Nanobody variants against a VRR-NUC domain-containing protein from Bacillota

The nanobody covers a mixed surface on this VRR-NUC domain-containing protein: helical faces rich in charged and polar side chains, a short strand with hydrophobic residues in and around it, and nearby loops that include the end of the chain. The sequence shown may be one domain of the full protein.

Target sequence: MGWQSTTKSDPERQVEKYLTDKISNLGGLPWKFTSPGTAGVPDRIIIMNGLICFVELKRPRGGRISDMQQWRIEQLRKQGMKAYVIKNKEEVDYLVEHMMKGNLPE

Starting nanobody sequence: AVQLQASGGGFVQPGGSLRLSCAASGFILDIYTMGWFRQAPGKEREFVSAINSSGGSTYYADSVKGRFTISRDNSKNTVYLQMNSLRAEDTATYYCAATDGLVRLPRFSRNYQYWGQGTQVTVSS

All structures here are modeled, so every effect on binding should be read as a prediction and not a measurement. Residues are numbered sequentially along each chain, without an antibody numbering scheme. Each step changes the best design so far, called the incumbent, and is compared with it.

At the start, the binder's CDR1 lies against the target helix bearing Gln70, Glu74 and Arg77. CDR2 reaches target Arg77 and Glu106, while CDR3 runs along the target strand at Val85 and onto the helix bearing Tyr94.

Step 1, Asp30→Asn/Ile31→Pro/Val103→Asp, is computed to be unfavorable. In the incumbent, binder Asp30 sits near target Glu74, Ile31 rests against target Gln70, Ile73 and Arg77, and Val103 grazes target Glu91 and Tyr94. The variant cannot be placed reliably, so its contacts are unknown. Proline may distort CDR1, and the new aspartate may be repelled by Glu91, but this step cannot separate the effects.

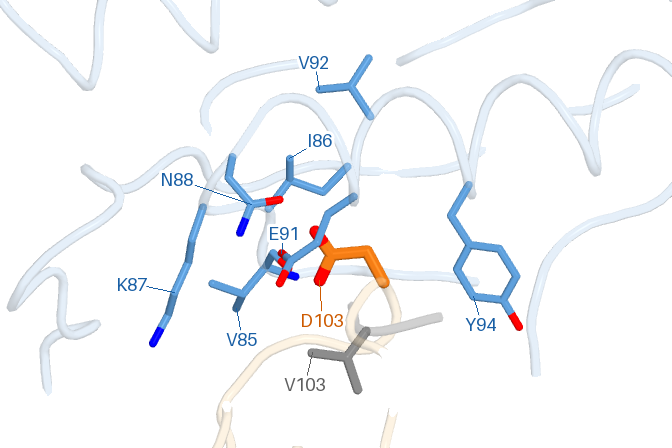
Val103→Asp overlaid on the incumbent's pose, with the old side chain gray, the new one orange and target residues, including Glu91 and Tyr94, blue. Dashes in these pictures mark polar contacts in a single prediction; the text goes by what most predictions agree on, which may be fewer bonds.

In step 2, Leu102→Tyr alone is computed to be unfavorable. This CDR3 leucine nestles among target Tyr84, Ile86, Tyr94, Leu95 and Pro105, while its backbone hydrogen bonds to target Glu91 and to the backbone of target Val85. With tyrosine, no dependable binding arrangement emerges. A large, rigid ring with a polar tip plausibly fits this hydrophobic pocket less well.

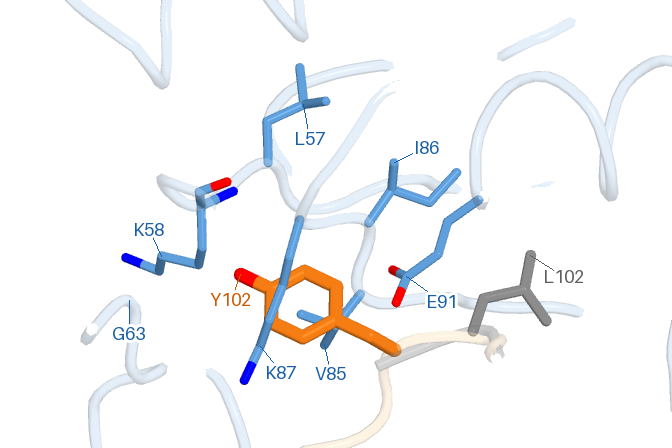
Leu102→Tyr laid onto the incumbent's pose, with target Val85, Ile86, Lys87 and Glu91.

Step 3 makes the change Leu102→Lys, which is computed to be unfavorable as well. The contacts of the lysine are unresolved. It is flexible and partly aliphatic, but taking leucine's place would put a charge among largely nonpolar side chains, probably without compensation for the water it has to shed.

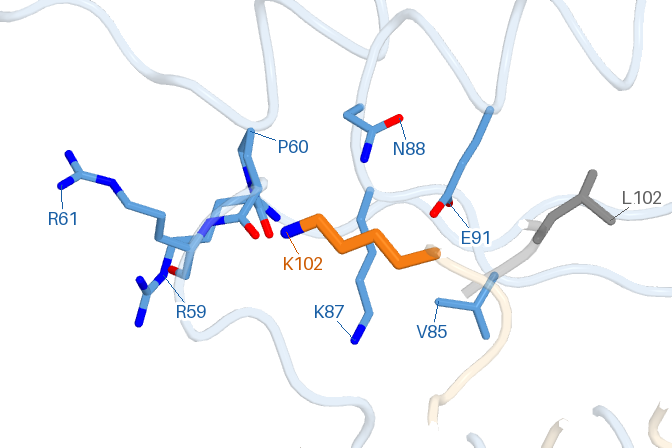
Leu102→Lys superimposed on the incumbent's pose, near target Val85, Lys87, Asn88 and Glu91.

For step 4, Ile28→Gln/Asp100→Lys/Leu102→Lys, the computed effect is unfavorable. Binder Ile28 only brushes target Gln70, Trp71 and Glu74, whereas binder Asp100 lies against target Val85 and forms a salt bridge with target Lys87. The variant has no trustworthy pose. Lysine at 100 would turn that attraction into repulsion, although the lysine at 102 could account for the result by itself.

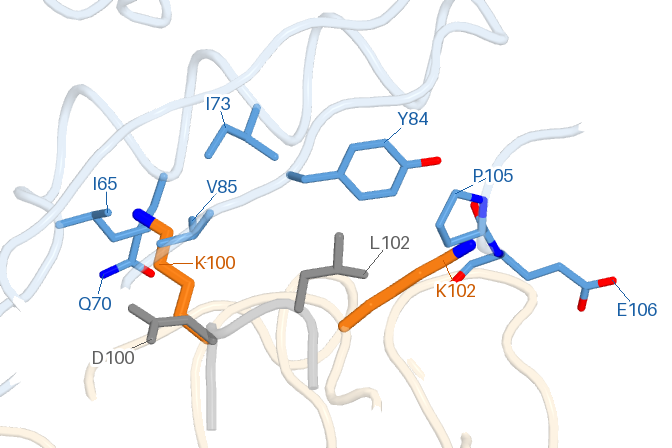
Leu102→Lys and Asp100→Lys overlaid on the incumbent's pose, with target Ile65, Tyr84, Val85 and Pro105.

The pair in step 5, Tyr32→Leu/Gln113→Lys, is computed to be unfavorable. Tyr32 in CDR1 both leans on and hydrogen bonds to target Gln70, and Gln113 in CDR3 hydrogen bonds to target Lys87. Where the replacements sit is uncertain. Leucine has no side-chain group for hydrogen bonding, and lysine would bring a like charge toward Lys87, so either could contribute.

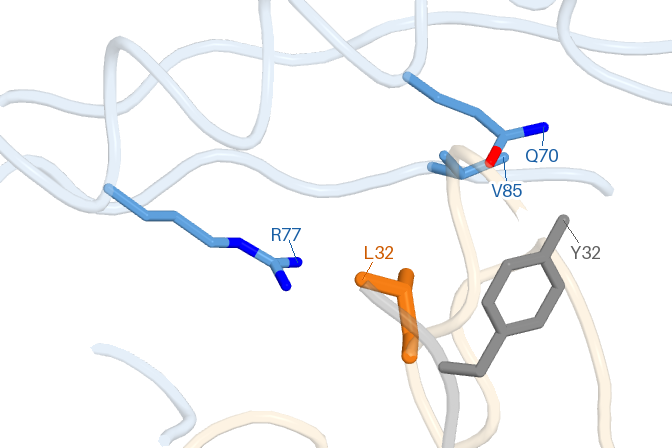
Tyr32→Leu laid onto the incumbent's pose, beside target Gln70, Arg77 and Val85.

Step 6 takes Asp30→Asn by itself, and it is computed to be unfavorable. Binder Asp30 holds a negative charge close to target Glu74, while its backbone hydrogen bonds to target Arg77. Asparagine removes the charge and keeps nearly the same shape, yet the variant does not settle into a clear pose. The contacts do not explain this, but neutralizing the position is evidently not enough.

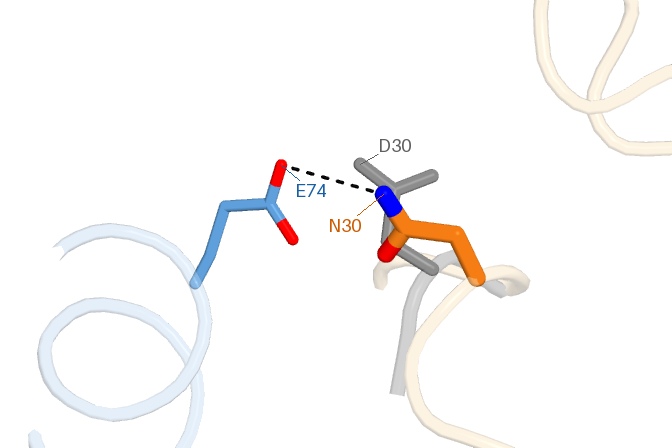
Asp30→Asn beside target Glu74.

Ser53→Leu/Leu102→Phe/Gln113→Glu, in step 7, is computed to be unfavorable. In the incumbent, Ser53 of CDR2 hydrogen bonds to target Arg77, binder Leu102 fills the hydrophobic pocket, and binder Gln113 bonds to target Lys87. No new contacts can be assigned with confidence. Glutamate ought to suit a neighboring lysine, so the missing serine hydroxyl or the bulky phenylalanine is the likelier cause, though neither is isolated.

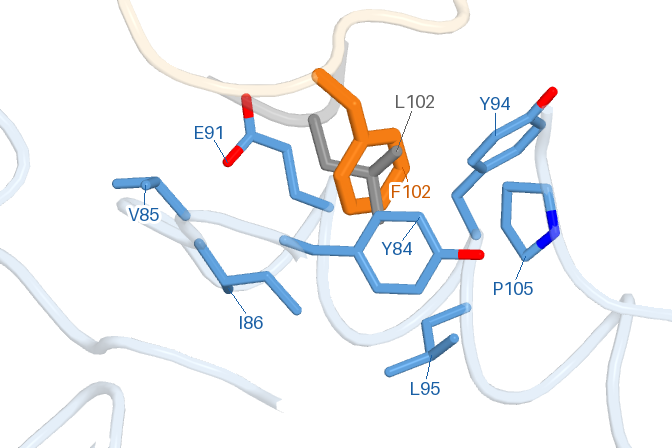
Leu102→Phe among target Tyr84, Ile86, Tyr94, Leu95 and Pro105.

Step 8 combines Ser53→Gly/Ser54→Gly/Arg104→Asp and is computed to be unfavorable. Binder Ser53 bonds to target Arg77, Ser54 skims target Glu106, and Arg104 lies along target Tyr94 while forming a salt bridge with target Glu97. The variant's placement is unclear. The glycines may loosen CDR2, and aspartate would face an acidic stretch of helix with a charge of the same sign.

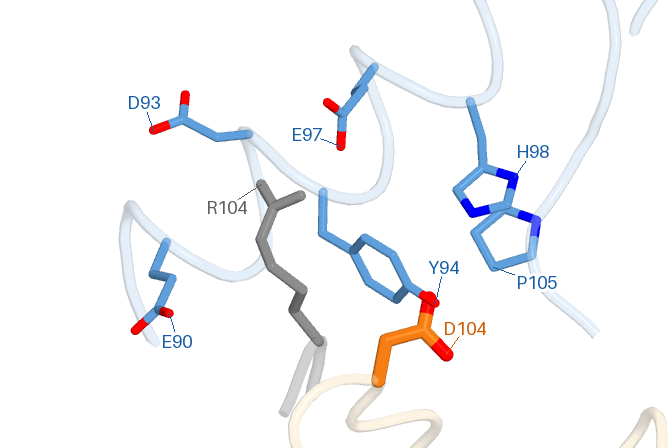
Arg104→Asp overlaid on the incumbent's pose, with target Glu90, Asp93, Tyr94 and Glu97.

In step 9, Asp30→Ser is computed to be favorable, and this variant replaces the starting design as the incumbent. Where aspartate held a like charge near target Glu74, serine hydrogen bonds to it. The backbone bond from this position to target Arg77 is gone, but binder Ile28 now settles against target Gln70. Since asparagine also removes the charge and does not help, the benefit probably depends on serine's small size or the placement of its hydroxyl.

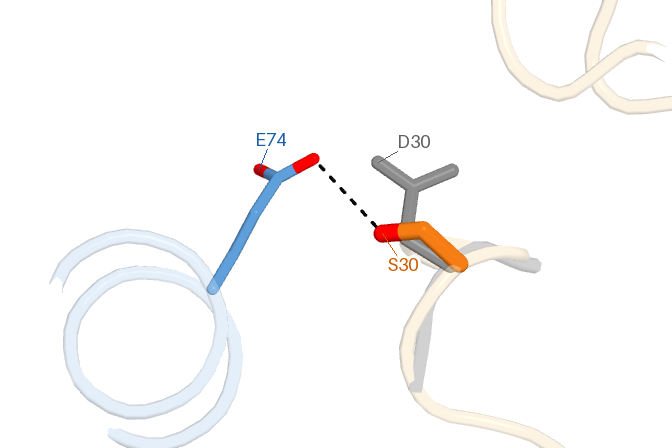
Asp30→Ser beside target Glu74.

Step 10, Phe27→Trp/Ser53→Arg/Leu102→Tyr, is computed to be strongly unfavorable against the new incumbent. Binder Phe27 makes only glancing contact with target Gln70, while Ser53 and Leu102 hold their places at target Arg77 and in the pocket. The altered complex is too uncertain to read. Arginine at 53 would confront another arginine, and tyrosine at 102 is already disfavored alone in step 2.

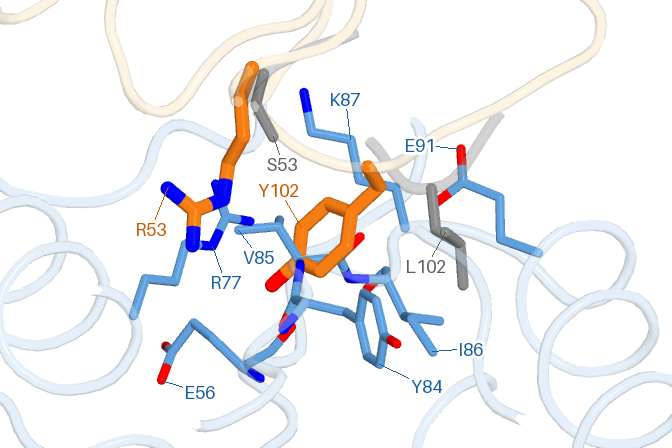
Leu102→Tyr and Ser53→Arg laid onto the incumbent's pose, with target Arg77, Tyr84, Val85 and Ile86.

The CDR1 changes of step 11, Gly26→Asn/Phe27→Asn/Ser30→Met, are computed to be highly unfavorable. Binder Gly26 grazes target Asp67 and Gln70, Phe27 also grazes that glutamine, and Ser30 bonds to target Glu74. No reliable pose results. Methionine cannot reproduce the short hydroxyl bond, and replacing a glycine and an aromatic residue may reshape the loop even though they have little direct contact.

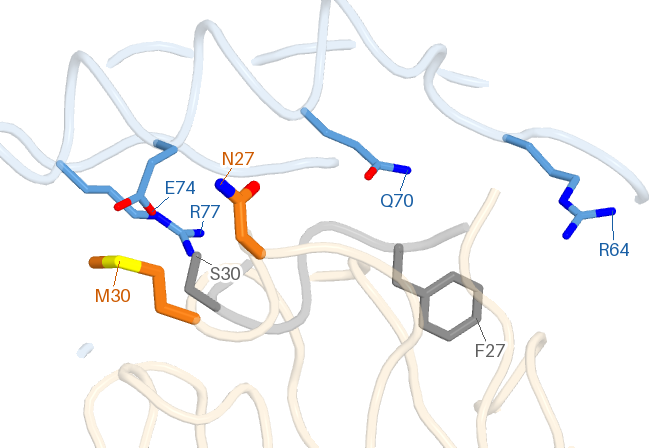
Ser30→Met and Phe27→Asn with target Arg64, Gln70, Glu74 and Arg77.

With Asp100→Leu/Leu102→Met, step 12 is computed to be strongly unfavorable. The variant's contacts cannot be established, but leucine at 100 has no way to keep the aspartate's salt bridge to target Lys87. Methionine preserves hydrophobic character at 102 while giving up the branched shape that sits against target Ile86 and Tyr94. Its share of the loss is unknown.

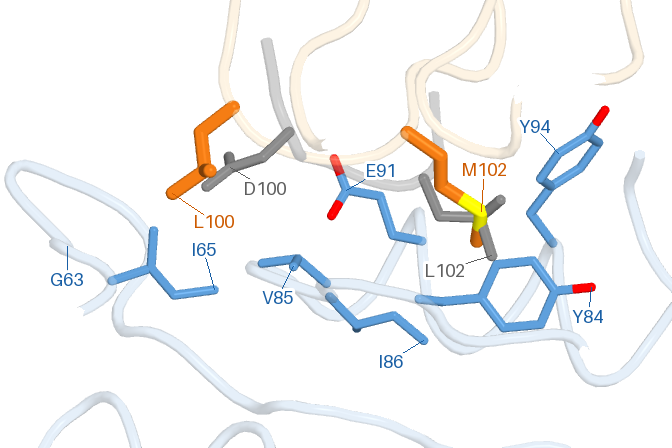
Leu102→Met and Asp100→Leu with target Ile65, Tyr84, Val85, Ile86 and Tyr94.

Step 13 is the single change Ile31→Leu, computed to be unfavorable. In this incumbent, binder Ile31 fits against Gln70, Ile73 and Glu74 on the target helix. The leucine version has no well-defined pose. The two side chains match in size and are similarly nonpolar, which suggests that isoleucine's branch next to the backbone matters for the fit or for the shape of the loop.

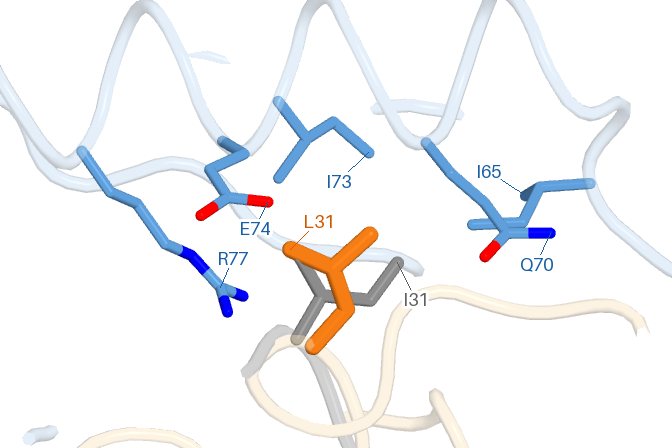
Ile31→Leu with target Ile65, Gln70, Ile73, Glu74 and Arg77.

For Tyr32→His in step 14, the effect is computed to be strongly unfavorable. Binder Tyr32 rests against target Gln70 here, and the histidine variant cannot be positioned with confidence. A smaller, more polar ring may cover the glutamine poorly or give CDR1 less support. The modest contact does not fully explain so large an effect.

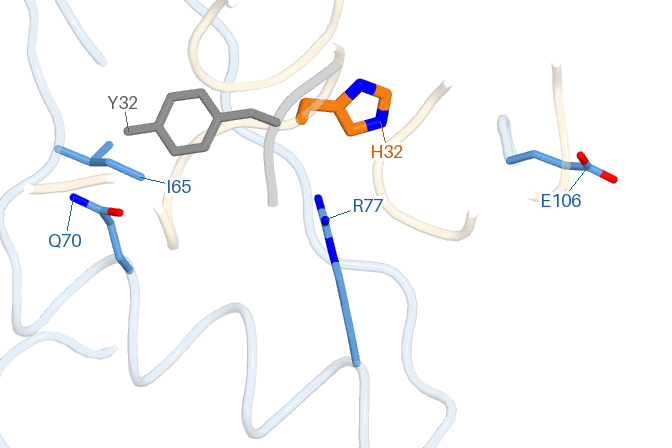
Tyr32→His superimposed on the incumbent's pose, with target Ile65, Gln70, Arg77 and Glu106.

Step 15, Arg104→Ser, is computed to be unfavorable. The binder's arginine offers both a long surface to target Tyr94 and a positive charge to target Glu97. Serine's contacts are undetermined, but a short, neutral side chain is unlikely to serve either role. The same reading fits the aspartate in step 8.

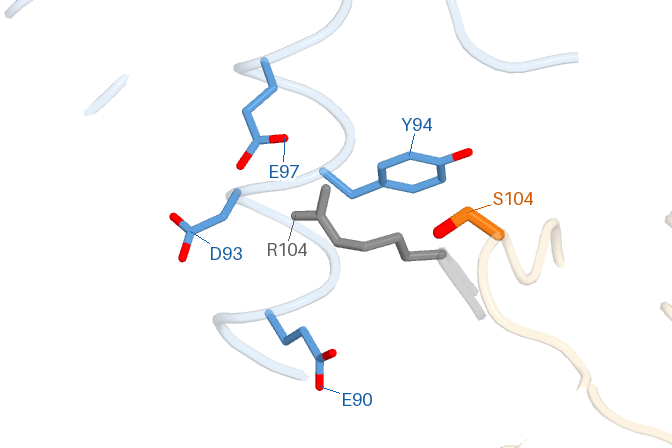
Arg104→Ser overlaid on the incumbent's pose, with target Glu90, Asp93, Tyr94 and Glu97.

In step 16, Ile28→Thr/Arg104→Ser is likewise computed to be unfavorable. Binder Ile28 by now lies against target Gln70, Trp71 and Glu74, with a backbone hydrogen bond to Gln70. Threonine would offer less nonpolar surface, though the variant yields no firm pose. Because the loss of binder Arg104 is unfavorable alone, this shows only that threonine does not rescue it.

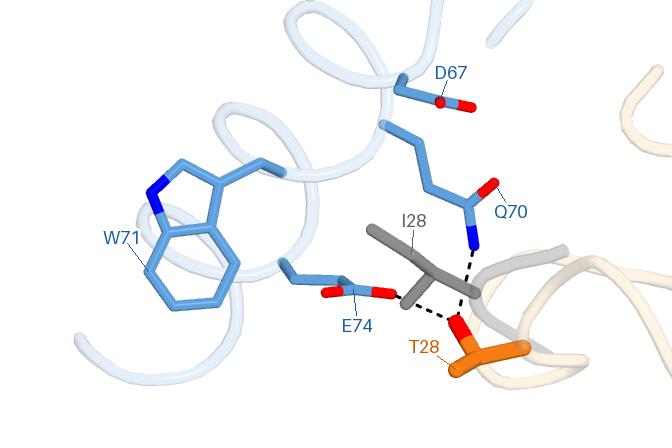
Ile28→Thr with target Asp67, Gln70, Trp71 and Glu74.

The CDR3 changes of step 17, Val103→Ile/Pro106→Arg/Arg110→Lys, are computed to be favorable and join Ser30 in the incumbent. Binder Ile103 only brushes target Glu91 and Tyr94, as valine did. Neither proline nor arginine at binder position 106 keeps a steady contact, and Lys110 gives up the salt bridge that Arg110 made with target Glu90. Elsewhere, binder Asn52, which starts out bonded to the backbone of target Glu106, gains a hydrogen bond to that residue. The local contacts do not explain the improvement. A shift in loop shape or added positive charge near an acidic surface may help, but no single change can be credited.

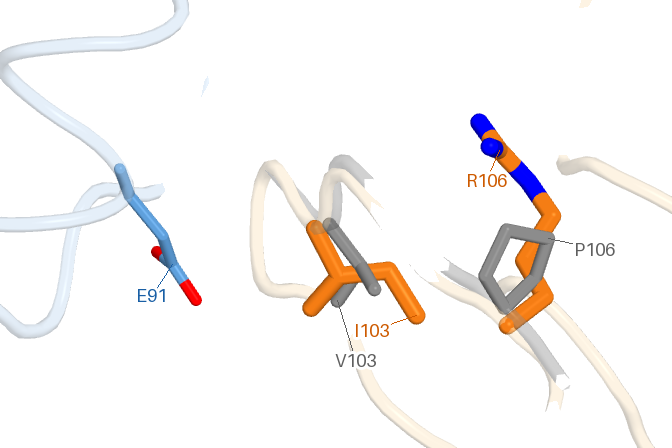
Val103→Ile and Pro106→Arg with target Glu91.

Step 18, Asn52→Ser/Gln113→Asp, is computed to be favorable, and both changes are kept. Binder Ser52 retains the hydrogen bond to target Glu106, and nearby binder Ser54 gains one to the same residue. Binder Asp113 forms a salt bridge with target Lys87 in place of glutamine's hydrogen bond and packing. Meanwhile, binder Tyr32 loses a hydrogen bond to target Gln70, and binder Asp100 no longer rests on target Ile65. The new charge pair and the added CDR2 bonding plausibly outweigh these losses, but neither change is tested alone.

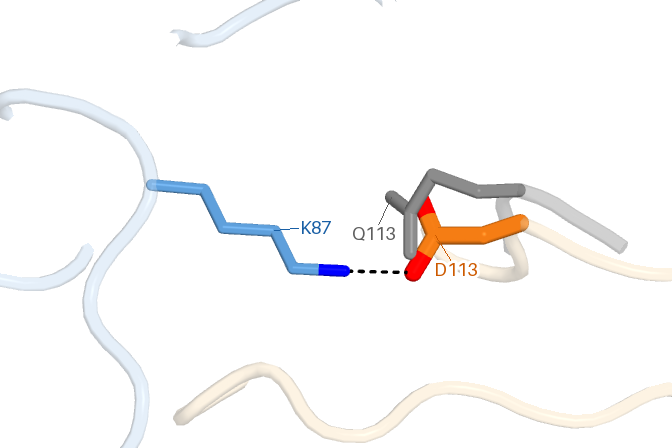
Gln113→Asp beside target Lys87.

The design from step 18 ranks highest in the series. It carries Asp30→Ser/Asn52→Ser/Val103→Ile/Pro106→Arg/Arg110→Lys/Gln113→Asp and is computed to be far more favorable than the start, with an interface predicted at moderate confidence.

Final nanobody sequence: AVQLQASGGGFVQPGGSLRLSCAASGFILSIYTMGWFRQAPGKEREFVSAISSSGGSTYYADSVKGRFTISRDNSKNTVYLQMNSLRAEDTATYYCAATDGLIRLRRFSKNYDYWGQGTQVTVSS

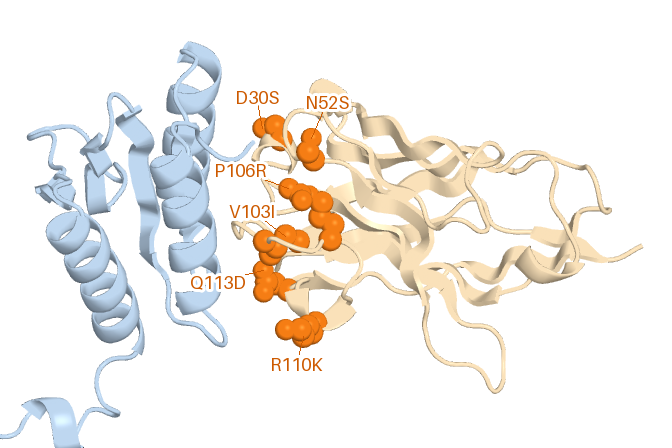
The whole final complex, with the target pale blue, the binder pale orange and the side chains that differ from the start as orange spheres.

Against this target, the predictions favor a CDR3 that puts leucine at 102 into the pocket formed by target Tyr84, Ile86, Tyr94, Leu95 and Pro105, with its backbone paired to target Val85. Around it they favor complementary charges: binder Asp100 and Asp113 toward target Lys87, and binder Arg104 along target Tyr94 to Glu97. The evidence for the aspartates comes from combined changes, and binder Ile103, Arg106 and Lys110 are supported only as a set.

In CDR1, the predictions favor a small hydroxyl side chain at 30 facing target Glu74, with binder Ile28, Ile31 and Tyr32 gathered around target Gln70. In CDR2, the preferred design uses serines at 52, 54 and 57 to hydrogen bond to target Glu106, and another at 53 for target Arg77. The predictions weigh against tyrosine or lysine at binder position 102, serine at 104, and combinations that remove Asp100 or Ser53. They also discourage some swaps that look conservative, namely Asp30→Asn, Ile31→Leu and especially Tyr32→His, so the helix under CDR1 appears to select for side-chain shape as well as charge.